# Engineering an antibody Fv against HPr

The target was the phosphocarrier protein HPr from Clostridiaceae: MIRKEFVIRNELGLHSRAAALFVKTTNKFMSDIFIERQDEKVNAKSIMGIMALGISKNSKITIVIDGPDEMEAIKALEKVINEDLLNL

The starting Fv, numbered sequentially along each chain (H: heavy, L: light; target residues carry no prefix): VH: EVQLLESGPELVRLGASVKVSCKASGYTFTNNVDYWVKQSHGKSLEWIGYIITKFRSASYNQKFKGKATLTVDKSSSTAFMHLNSLTSEDSAVYYCARASKDLITGSYKFYWGQGTSVTVSS VL: DIVMTQAAPSVPVTPGESVSISCRSSKSLDGELWISKLYWFLQRPGQSPQLLIYRASNRQSGVPDRFSGSGSGTAFTLRISKVEAEDVGVYYCMQYLSRENTFGGGTKLDVK

Here is the predicted structure of the unmutated complex.
């Protein structure tokens, strides 16, 4: 199991096309993936769940990953958050 | 329908190496984990390791690090287990198994090969 | 490593009776996700293992509903209601919470 904290830096946060790209990425993996924010936890593979968290620019979130491909999943999510979302 | 076909029985000498193959046929899901399991005669199942076909990323039971090497050939849909420096303790049936998650239903599919008997002659 | 213990190496049963098979882990299998990472497998004599239960309680497709899994944390149970002669074999629990997966020692169901 992996827990890692991120700060969301892209203008859209996790809304609109940014949320769609994020969820497309999380759904590539067999591992269970969750986002925690301020004691709320949602399934990171559910676009409706993620958008309900209201994650805006500069939000601090924790991603929890648990499964056989968790190391590959965290690397992909690091790239999405720190690179791909910034280039939308 | 997915089938896993393992290579046939192996009789090998002490200190030699063996390579067991596991070929998948039929429809496969995009997210797969290929497990390798050892069963000595009359004993419990023992996990050797797994490999994630998509990433070629392997994880091993500590007891099998240095003994077993897991690889995949994506073009032939075949997973391989290589065992080196064989001893009599390596005589066992070796299974491959594939865990796949159905992305539509979320249910798990778990398929097993027929087993490969490896006999190490002293 | 997470140690998986099946305390009973064998359980005798008469066809038509119900039986429970226990499995315990040295560490909680739920972690922080509330999803128990536990498989149950059946290995019939001379056959490869087959999956019965995943996530401690979810039946694999095609598994009869007389098989049910329960439990969480460190204690898990496989229940077989109305045992049939075909249910003979060895039942294994396996944890997949850690990347180094481990099996229990197995419990043989000895059907008369």
């Amino acid at each position: 199991m992996i827990r890692k904290e991120f700060v969301i830096r892209n203008e859209l946060g996790l809304h609109s096309r940014a949320a769609a790209l994020f969820v497309k990425t999380t759904n590539k993996f067999m591992s269970d993936i969750f986002i925690e924010r301020q004691d709320e936890k949602v399934n990171a593979k559910s676009i409706m769940g993620i958008m309900a968290l209201g994650i805006s620019k500069n939000s601090k979130i924790t991603i929890v990953i648990d499964g056989p491909d968790e190391m590959e999943a965290i690397k992909a999510l690091e790239k999405v958050i720190n690179e791909d979302l910034l280039n939308l | 329908e997915v089938q896993l076909l393992e290579s046939g029985p192996e009789l090998v000498r002490l200190g030699a190496s063996v390579k067991v193959s596991c070929k998948a046929s039929g429809y496969t899901f995009t997210n797969n984990v290929d497990y390798w399991v050892k069963q000595s005669h009359g004993k419990s199942l023992e996990w050797i390791g797994y490999i994630i076909t998509k990433f070629r990323s392997a994880s091993y039971n500590q007891k099998f690090k240095g003994k077993a090497t897991l690889t995949v050939d994506k073009s032939s849909s075949t997973a391989f287990m290589h065992l080196n420096s064989l001893t009599s303790e390596d005589s066992a049936v070796y299974y491959c198994a594939r865990a796949s998650k159905d992305l539509i239903t979320g249910s798990y599919k778990f398929y097993w090969g027929q087993g490969t008997s490896v006999t190490v002659s002293s | 490593d997470i140690v998986m213990t099946q305390a009973a190496p064998s359980v005798p049963v008469t066809p038509g009776e119900s039986v429970s098979i226990s499995c315990r882990s040295s560490k909680s299998l739920d972690g922080e996700l509330w999803i128990s990472k536990l498989y149950w497998f059946l290995q019939r004599p001379g056959q490869s293992p087959q999956l019965l239960i995943y996530r401690a309680s979810n039946r694999q497709s095609g598994v009869p509903d007389r098989f049910s899994g329960s439990g969480s944390g460190t204690a898990f149970t496989l229940r077989i209601s109305k045992v049939e002669a075909e249910d003979v074999g060895v039942y294994y629990c396996m944890q997949y919470l850690s990347r180094e997966n481990t099996f229990g020692g197995g419990t043989k169901l000895d059907v008369k």

All structures and binding changes here were predicted by computation, not observed.

## CDR-L1 and the Asp32–Phe34 strand

The first mutant changed L:Lys37, which formed a salt bridge with Asp32, to Tyr. Against the starting design, predicted affinity fell. No reliable pose emerged, plausibly because tyrosine cannot supply the positive charge.

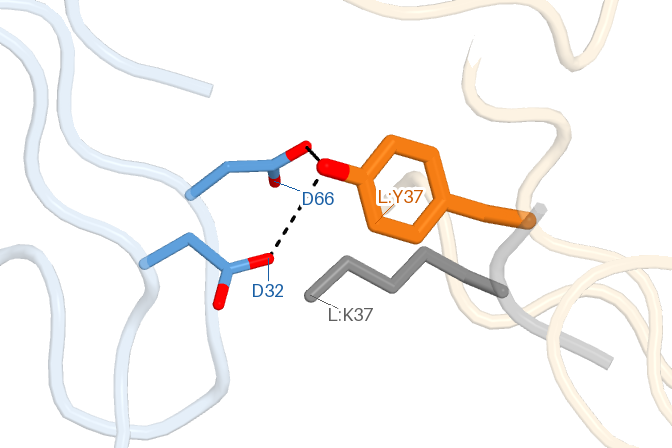
L:Lys37 to Tyr near Asp32 and Asp66, with old side chain gray, new orange and target residues blue. Here and below, any dashes link polar atoms that lie close in one sampled model; some don't hold up in repeat predictions, and the text doesn't count them.

L:Leu33, which rested against Phe34, became Asp. The binder was expected to bind about as tightly, so the start remained the working design. Aspartate still touched Phe34 but neared the like-charged Asp32, perhaps offset by a new bridge from H:Lys101 to Asp32.

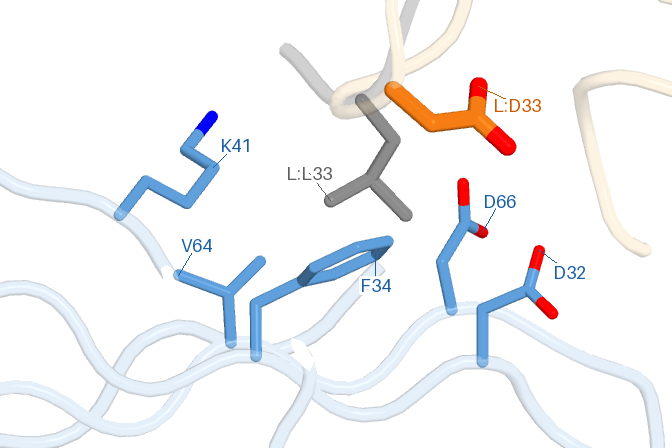
L:Leu33 to Asp near Asp32 and Phe34.

Next came L:Leu33 to Phe, H:Asn32 to Ser and H:Lys54 to Asp; the old heavy-chain residues only grazed Met30 and Lys28, respectively. This mutant probably engaged the modelled target less strongly. Without a trustworthy pose, the cause was unclear.

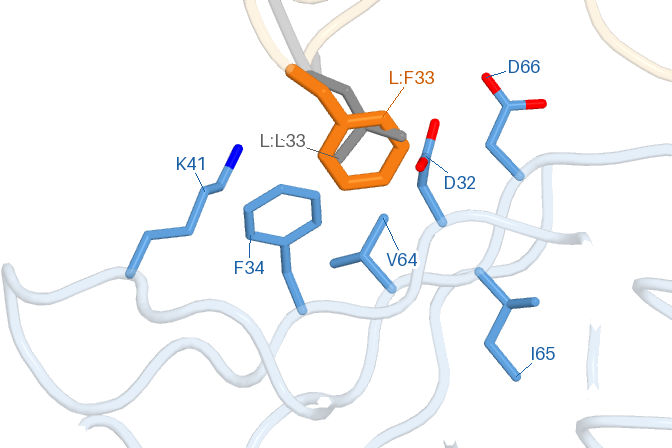
L:Leu33 to Phe near Phe34, Lys41 and Val64.

## The heavy-chain loops around Phe29, Met30 and Glu72

H:Phe55 to Arg and H:Ser57 to Asp came with H:Tyr108 to Gly and L:Leu97 to Phe. H:Phe55 had packed against Phe29 and Glu72, H:Ser57 hydrogen-bonded to Glu72, and the others brushed Met30 and Asp66, respectively. Together they lowered predicted binding. The pose was uncertain, though losing a ring and placing an acid beside Glu72 were both plausible liabilities.

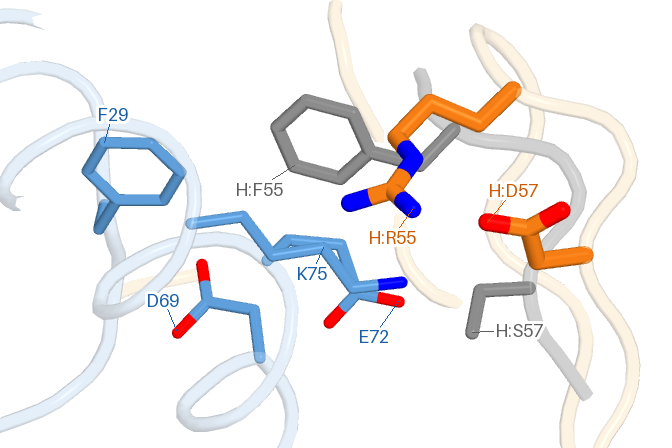
H:Phe55 to Arg and H:Ser57 to Asp near Phe29 and Glu72, overlaid on the earlier pose.

H:Asn31, which lay against Met30, became Gly. Modelled in complex, this mutant seemed no different as a binder. Glycine scarcely reached Met30 and the H:Lys101 bridge to Asp32 appeared again, so the asparagine's packing was either minor or compensated.

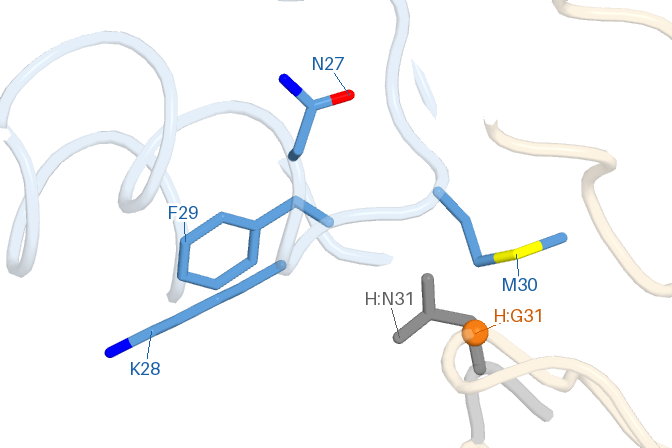
H:Asn31 to Gly beside Met30.

H:Phe55 to Asn, made alone, replaced the ring covering Phe29 and Glu72. The predicted interaction was undermined, and no dependable pose remained. A small polar amide probably could not replace that broad nonpolar surface.

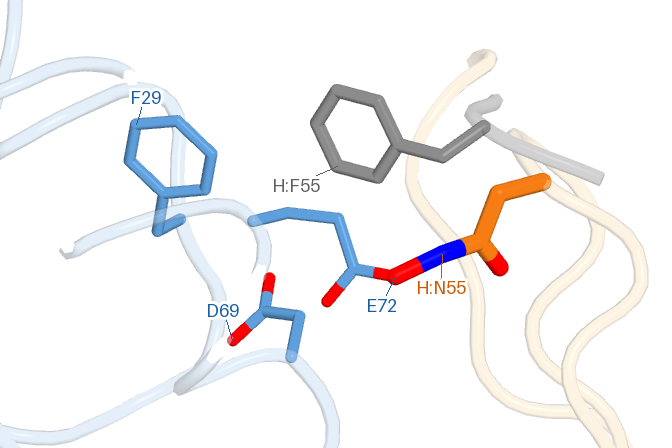
H:Phe55 to Asn near Phe29 and Glu72.

H:Phe55 to Asn was then combined with H:Ala99 to Phe, at a marginal Met30 contact, and L:Lys37 to His, at the Asp32 bridge. Predicted affinity dropped below the working design's, again without a settled pose. The asparagine alone could explain that, although mostly neutral histidine would also pair poorly with Asp32.

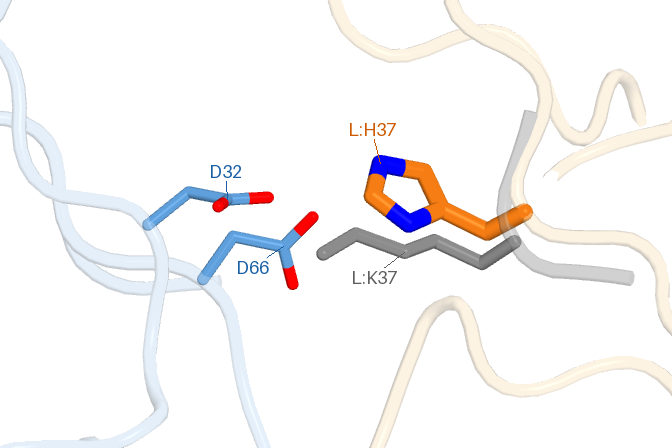
L:Lys37 to His near Asp32 and Asp66, overlaid on the earlier pose.

## The Pro68 loop and its surroundings

The next mutant carried H:Val33 to Leu, H:Ile52 to Leu, H:Lys54 to Arg and H:Ala99 to Val. H:Val33 had touched Met30 and Pro68, and H:Ile52 Asp69, while the others skimmed Lys28 and Met30, respectively. It was expected to bind far more tightly and became the working design.

H:Leu33 kept both partners, H:Leu52 added Pro68, and the other two stayed peripheral. Salt bridges formed from H:Lys101 to Asp32 and from L:Arg99 to Glu70. Better-fitting aliphatic side chains may have seated the loops more snugly, but no substitution could be credited individually.

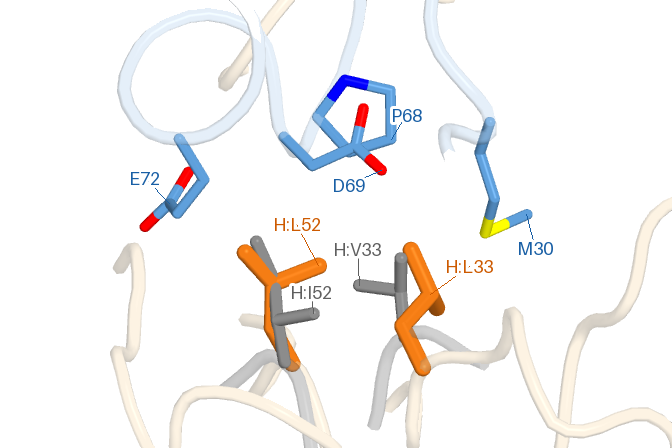
H:Ile52 to Leu and H:Val33 to Leu near Met30, Pro68 and Asp69.

H:Tyr108 to Phe, L:Leu33 to Tyr and L:Tyr96 to Trp followed. L:Leu33 now touched Phe34 and Lys41, while H:Tyr108 hardly met Met30 and L:Tyr96 hardly met Pro68. In the model this mutant engaged the target more strongly than the working design, and replaced it.

H:Phe108 packed against Met30 and Pro68, and L:Trp96 against Pro68. L:Tyr33 spread across Phe34, Glu36, Lys41 and Val64, hydrogen-bonding to Glu36. H:Leu52 shifted from Pro68 toward Glu72, and L:Arg55 lost its bridge to Asp32. Aromatic faces suit proline and methionine, so the added packing plausibly helped.

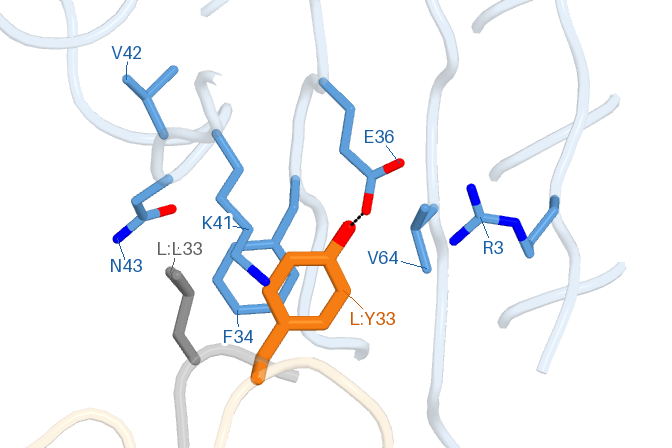
L:Leu33 to Tyr near Phe34, Glu36, Lys41 and Val64.

H:Tyr50, which stacked against Pro68 and hydrogen-bonded to its backbone, became Val. This was predicted to make the binder far less potent. Valine made no lasting contact, and H:Phe108 also left Pro68, suggesting that the tyrosine anchored its neighbours.

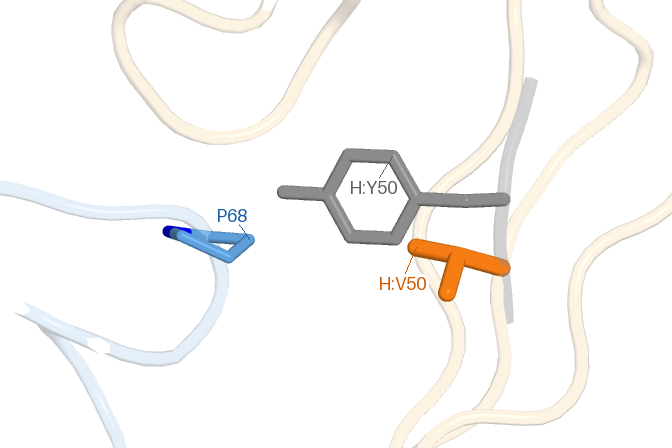
H:Tyr50 to Val beside Pro68.

H:Tyr50 to Phe removed just the hydroxyl, alongside H:Phe55 to Leu at the Phe29 patch and L:Ile35 to Arg at a Phe34 contact. The modelled complex indicated a much weaker binder. H:Phe50 kept its packing without the hydrogen bond, H:Leu55 lost Phe29, and L:Arg35 found no steady partner. Any of these could have contributed.

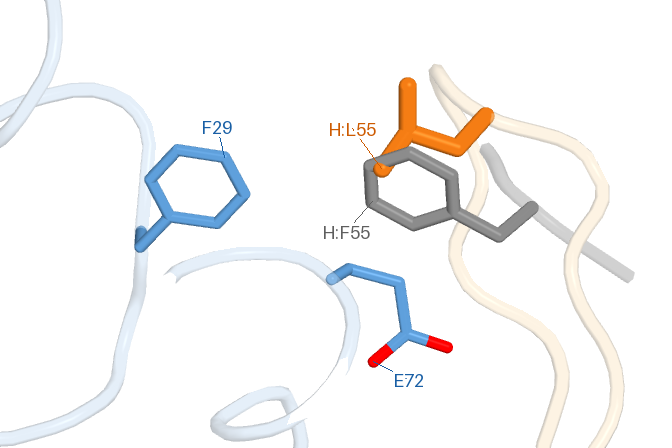
H:Phe55 to Leu near Phe29 and Glu72.

## CDR-H2 against Asp69 and Glu72

H:Leu52, nestled against Asp69 and Glu72, became Arg. The predicted interaction was severely undermined. Arginine bridged to Glu72 and bonded to the Pro68 backbone, but H:Tyr50 lost its own bond there, and L:Ser98 its backbone bond to Asp66. Complementary charge apparently could not repay that disruption.

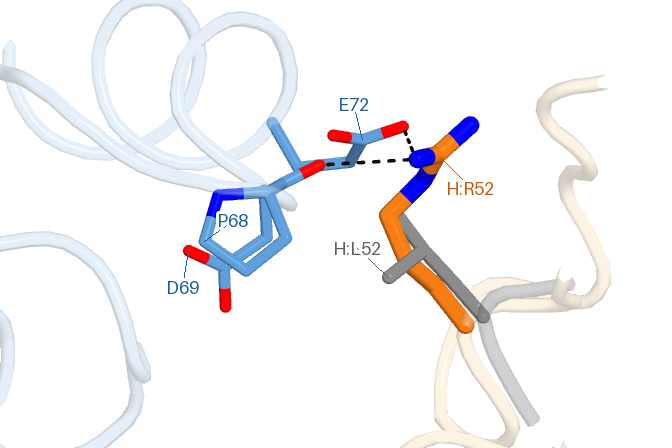
H:Leu52 to Arg near Pro68, Asp69 and Glu72.

H:Leu52 to Val, H:Phe55 to Leu and L:Ile35 to Thr revisited those packing positions. They came with L:Ser98 to Gln, replacing a residue hydrogen-bonded to Met1, Asp66 and Glu70. Predicted affinity fell far below the working design's. H:Leu55 held its contacts, but H:Val52 lost Glu72, L:Thr35 lost Phe34 and L:Gln98 merely grazed Met1. The L:Lys37 bridge also vanished, so the damage was probably shared.

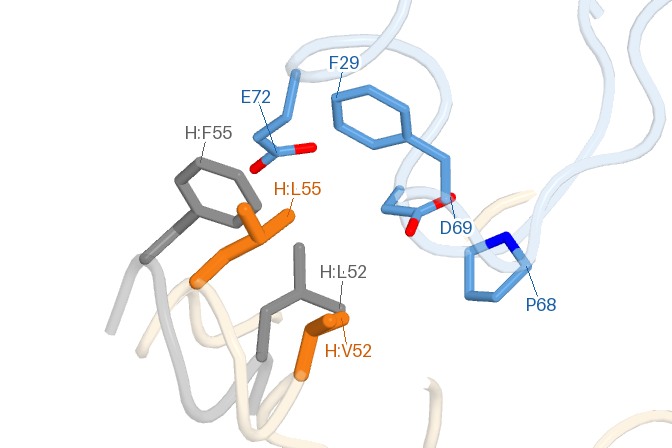
H:Phe55 to Leu and H:Leu52 to Val near Phe29, Asp69 and Glu72.

H:Leu52 to Ile was tried with H:Lys101 to Tyr, H:Lys109 to Tyr and L:Tyr33 to Phe. H:Lys101 had bridged to Asp32 and bonded to Met30's backbone, despite lying near Lys45; H:Lys109 had no steady contact, and L:Tyr33 bonded to Glu36. The mutant was expected to bind less tightly. H:Ile52 missed Glu72, H:Tyr101 kept only Met30 packing, L:Phe33 lost Glu36 and H:Tyr109 remained unengaged. The missing polar contacts may have mattered.

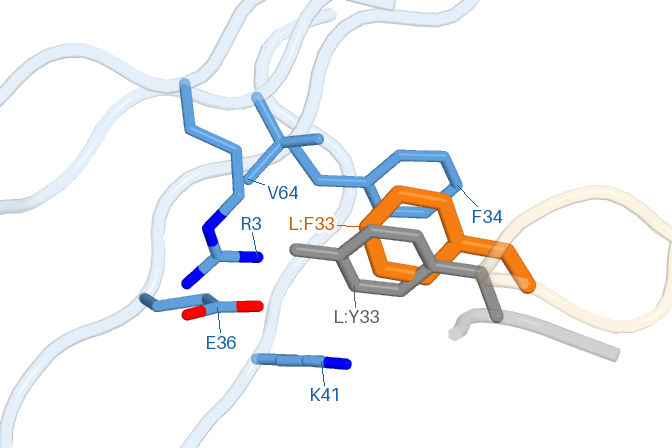
L:Tyr33 to Phe near Phe34, Glu36 and Lys41.

H:Leu52 to Phe put a ring where leucine met Asp69 and Glu72. This mutant was predicted to engage the target far less strongly. No credible pose emerged; the ring may have been too bulky.

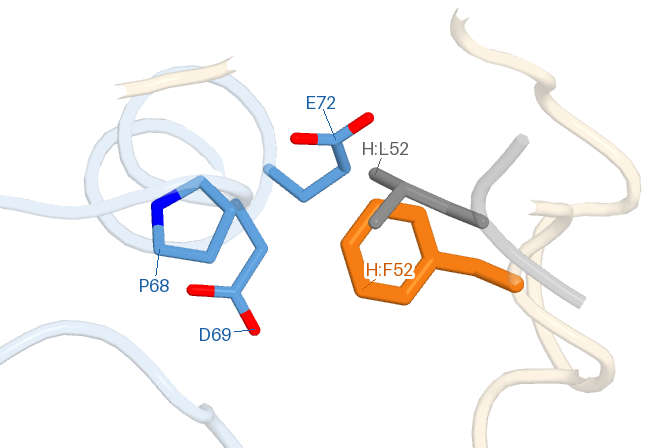
H:Leu52 to Phe near Asp69 and Glu72.

## CDR-L3 beside Asp66

L:Ser98 to Gly removed the side chain from a residue bonded to Met1, Asp66 and Glu70. It rendered the binder more potent in the prediction and was kept. Only the backbone bond to Asp66 survived, while L:Tyr33 gained one to Lys41's backbone and L:Arg55 regained Asp32. Since the glutamine mutant had lost the Asp66 bond, a small residue may help the light chain settle.

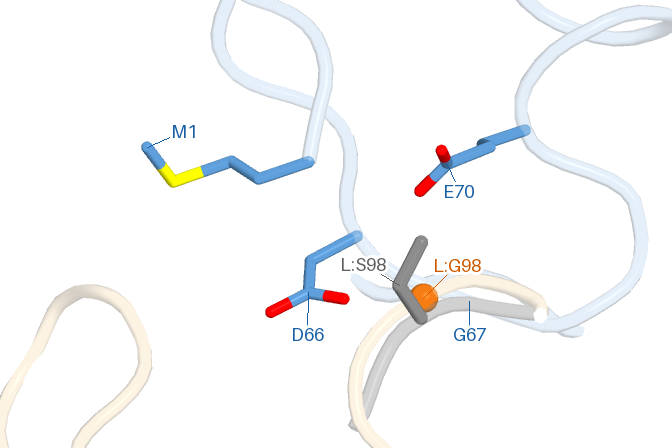
L:Ser98 to Gly near Met1, Asp66 and Glu70.

## The interface as a whole

That mutant was the best overall, with a confidently modelled interface and far stronger predicted binding than the start: VH: EVQLLESGPELVRLGASVKVSCKASGYTFTNNLDYWVKQSHGKSLEWIGYILTRFRSASYNQKFKGKATLTVDKSSSTAFMHLNSLTSEDSAVYYCARVSKDLITGSFKFYWGQGTSVTVSS VL: DIVMTQAAPSVPVTPGESVSISCRSSKSLDGEYWISKLYWFLQRPGQSPQLLIYRASNRQSGVPDRFSGSGSGTAFTLRISKVEAEDVGVYYCMQWLGRENTFGGGTKLDVK

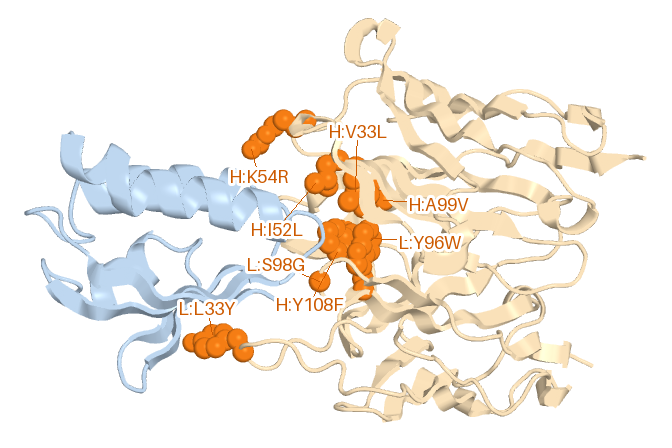
The final complex, with target pale blue, binder pale orange and substituted side chains as orange spheres.

The predictions favored surrounding Met30 and Pro68 with hydrophobic side chains: H:Leu33, H:Phe108 and L:Trp96, all introduced in groups, plus H:Tyr50 bonding to the Pro68 backbone. They favored leucine at H:52 against Asp69 and Glu72, and phenylalanine at H:55 over Phe29. On the light chain, the best design placed L:Tyr33 and L:Ile35 against Phe34, L:Lys37 and L:Arg55 opposite Asp32, and glycine at L:98 for a backbone bond to Asp66.

They argued against shrinking H:Tyr50, making H:55 small and polar, neutralizing L:Lys37, or putting arginine or phenylalanine at H:52. Even on this acidic surface, a new salt bridge was not favored when it displaced existing hydrogen bonds.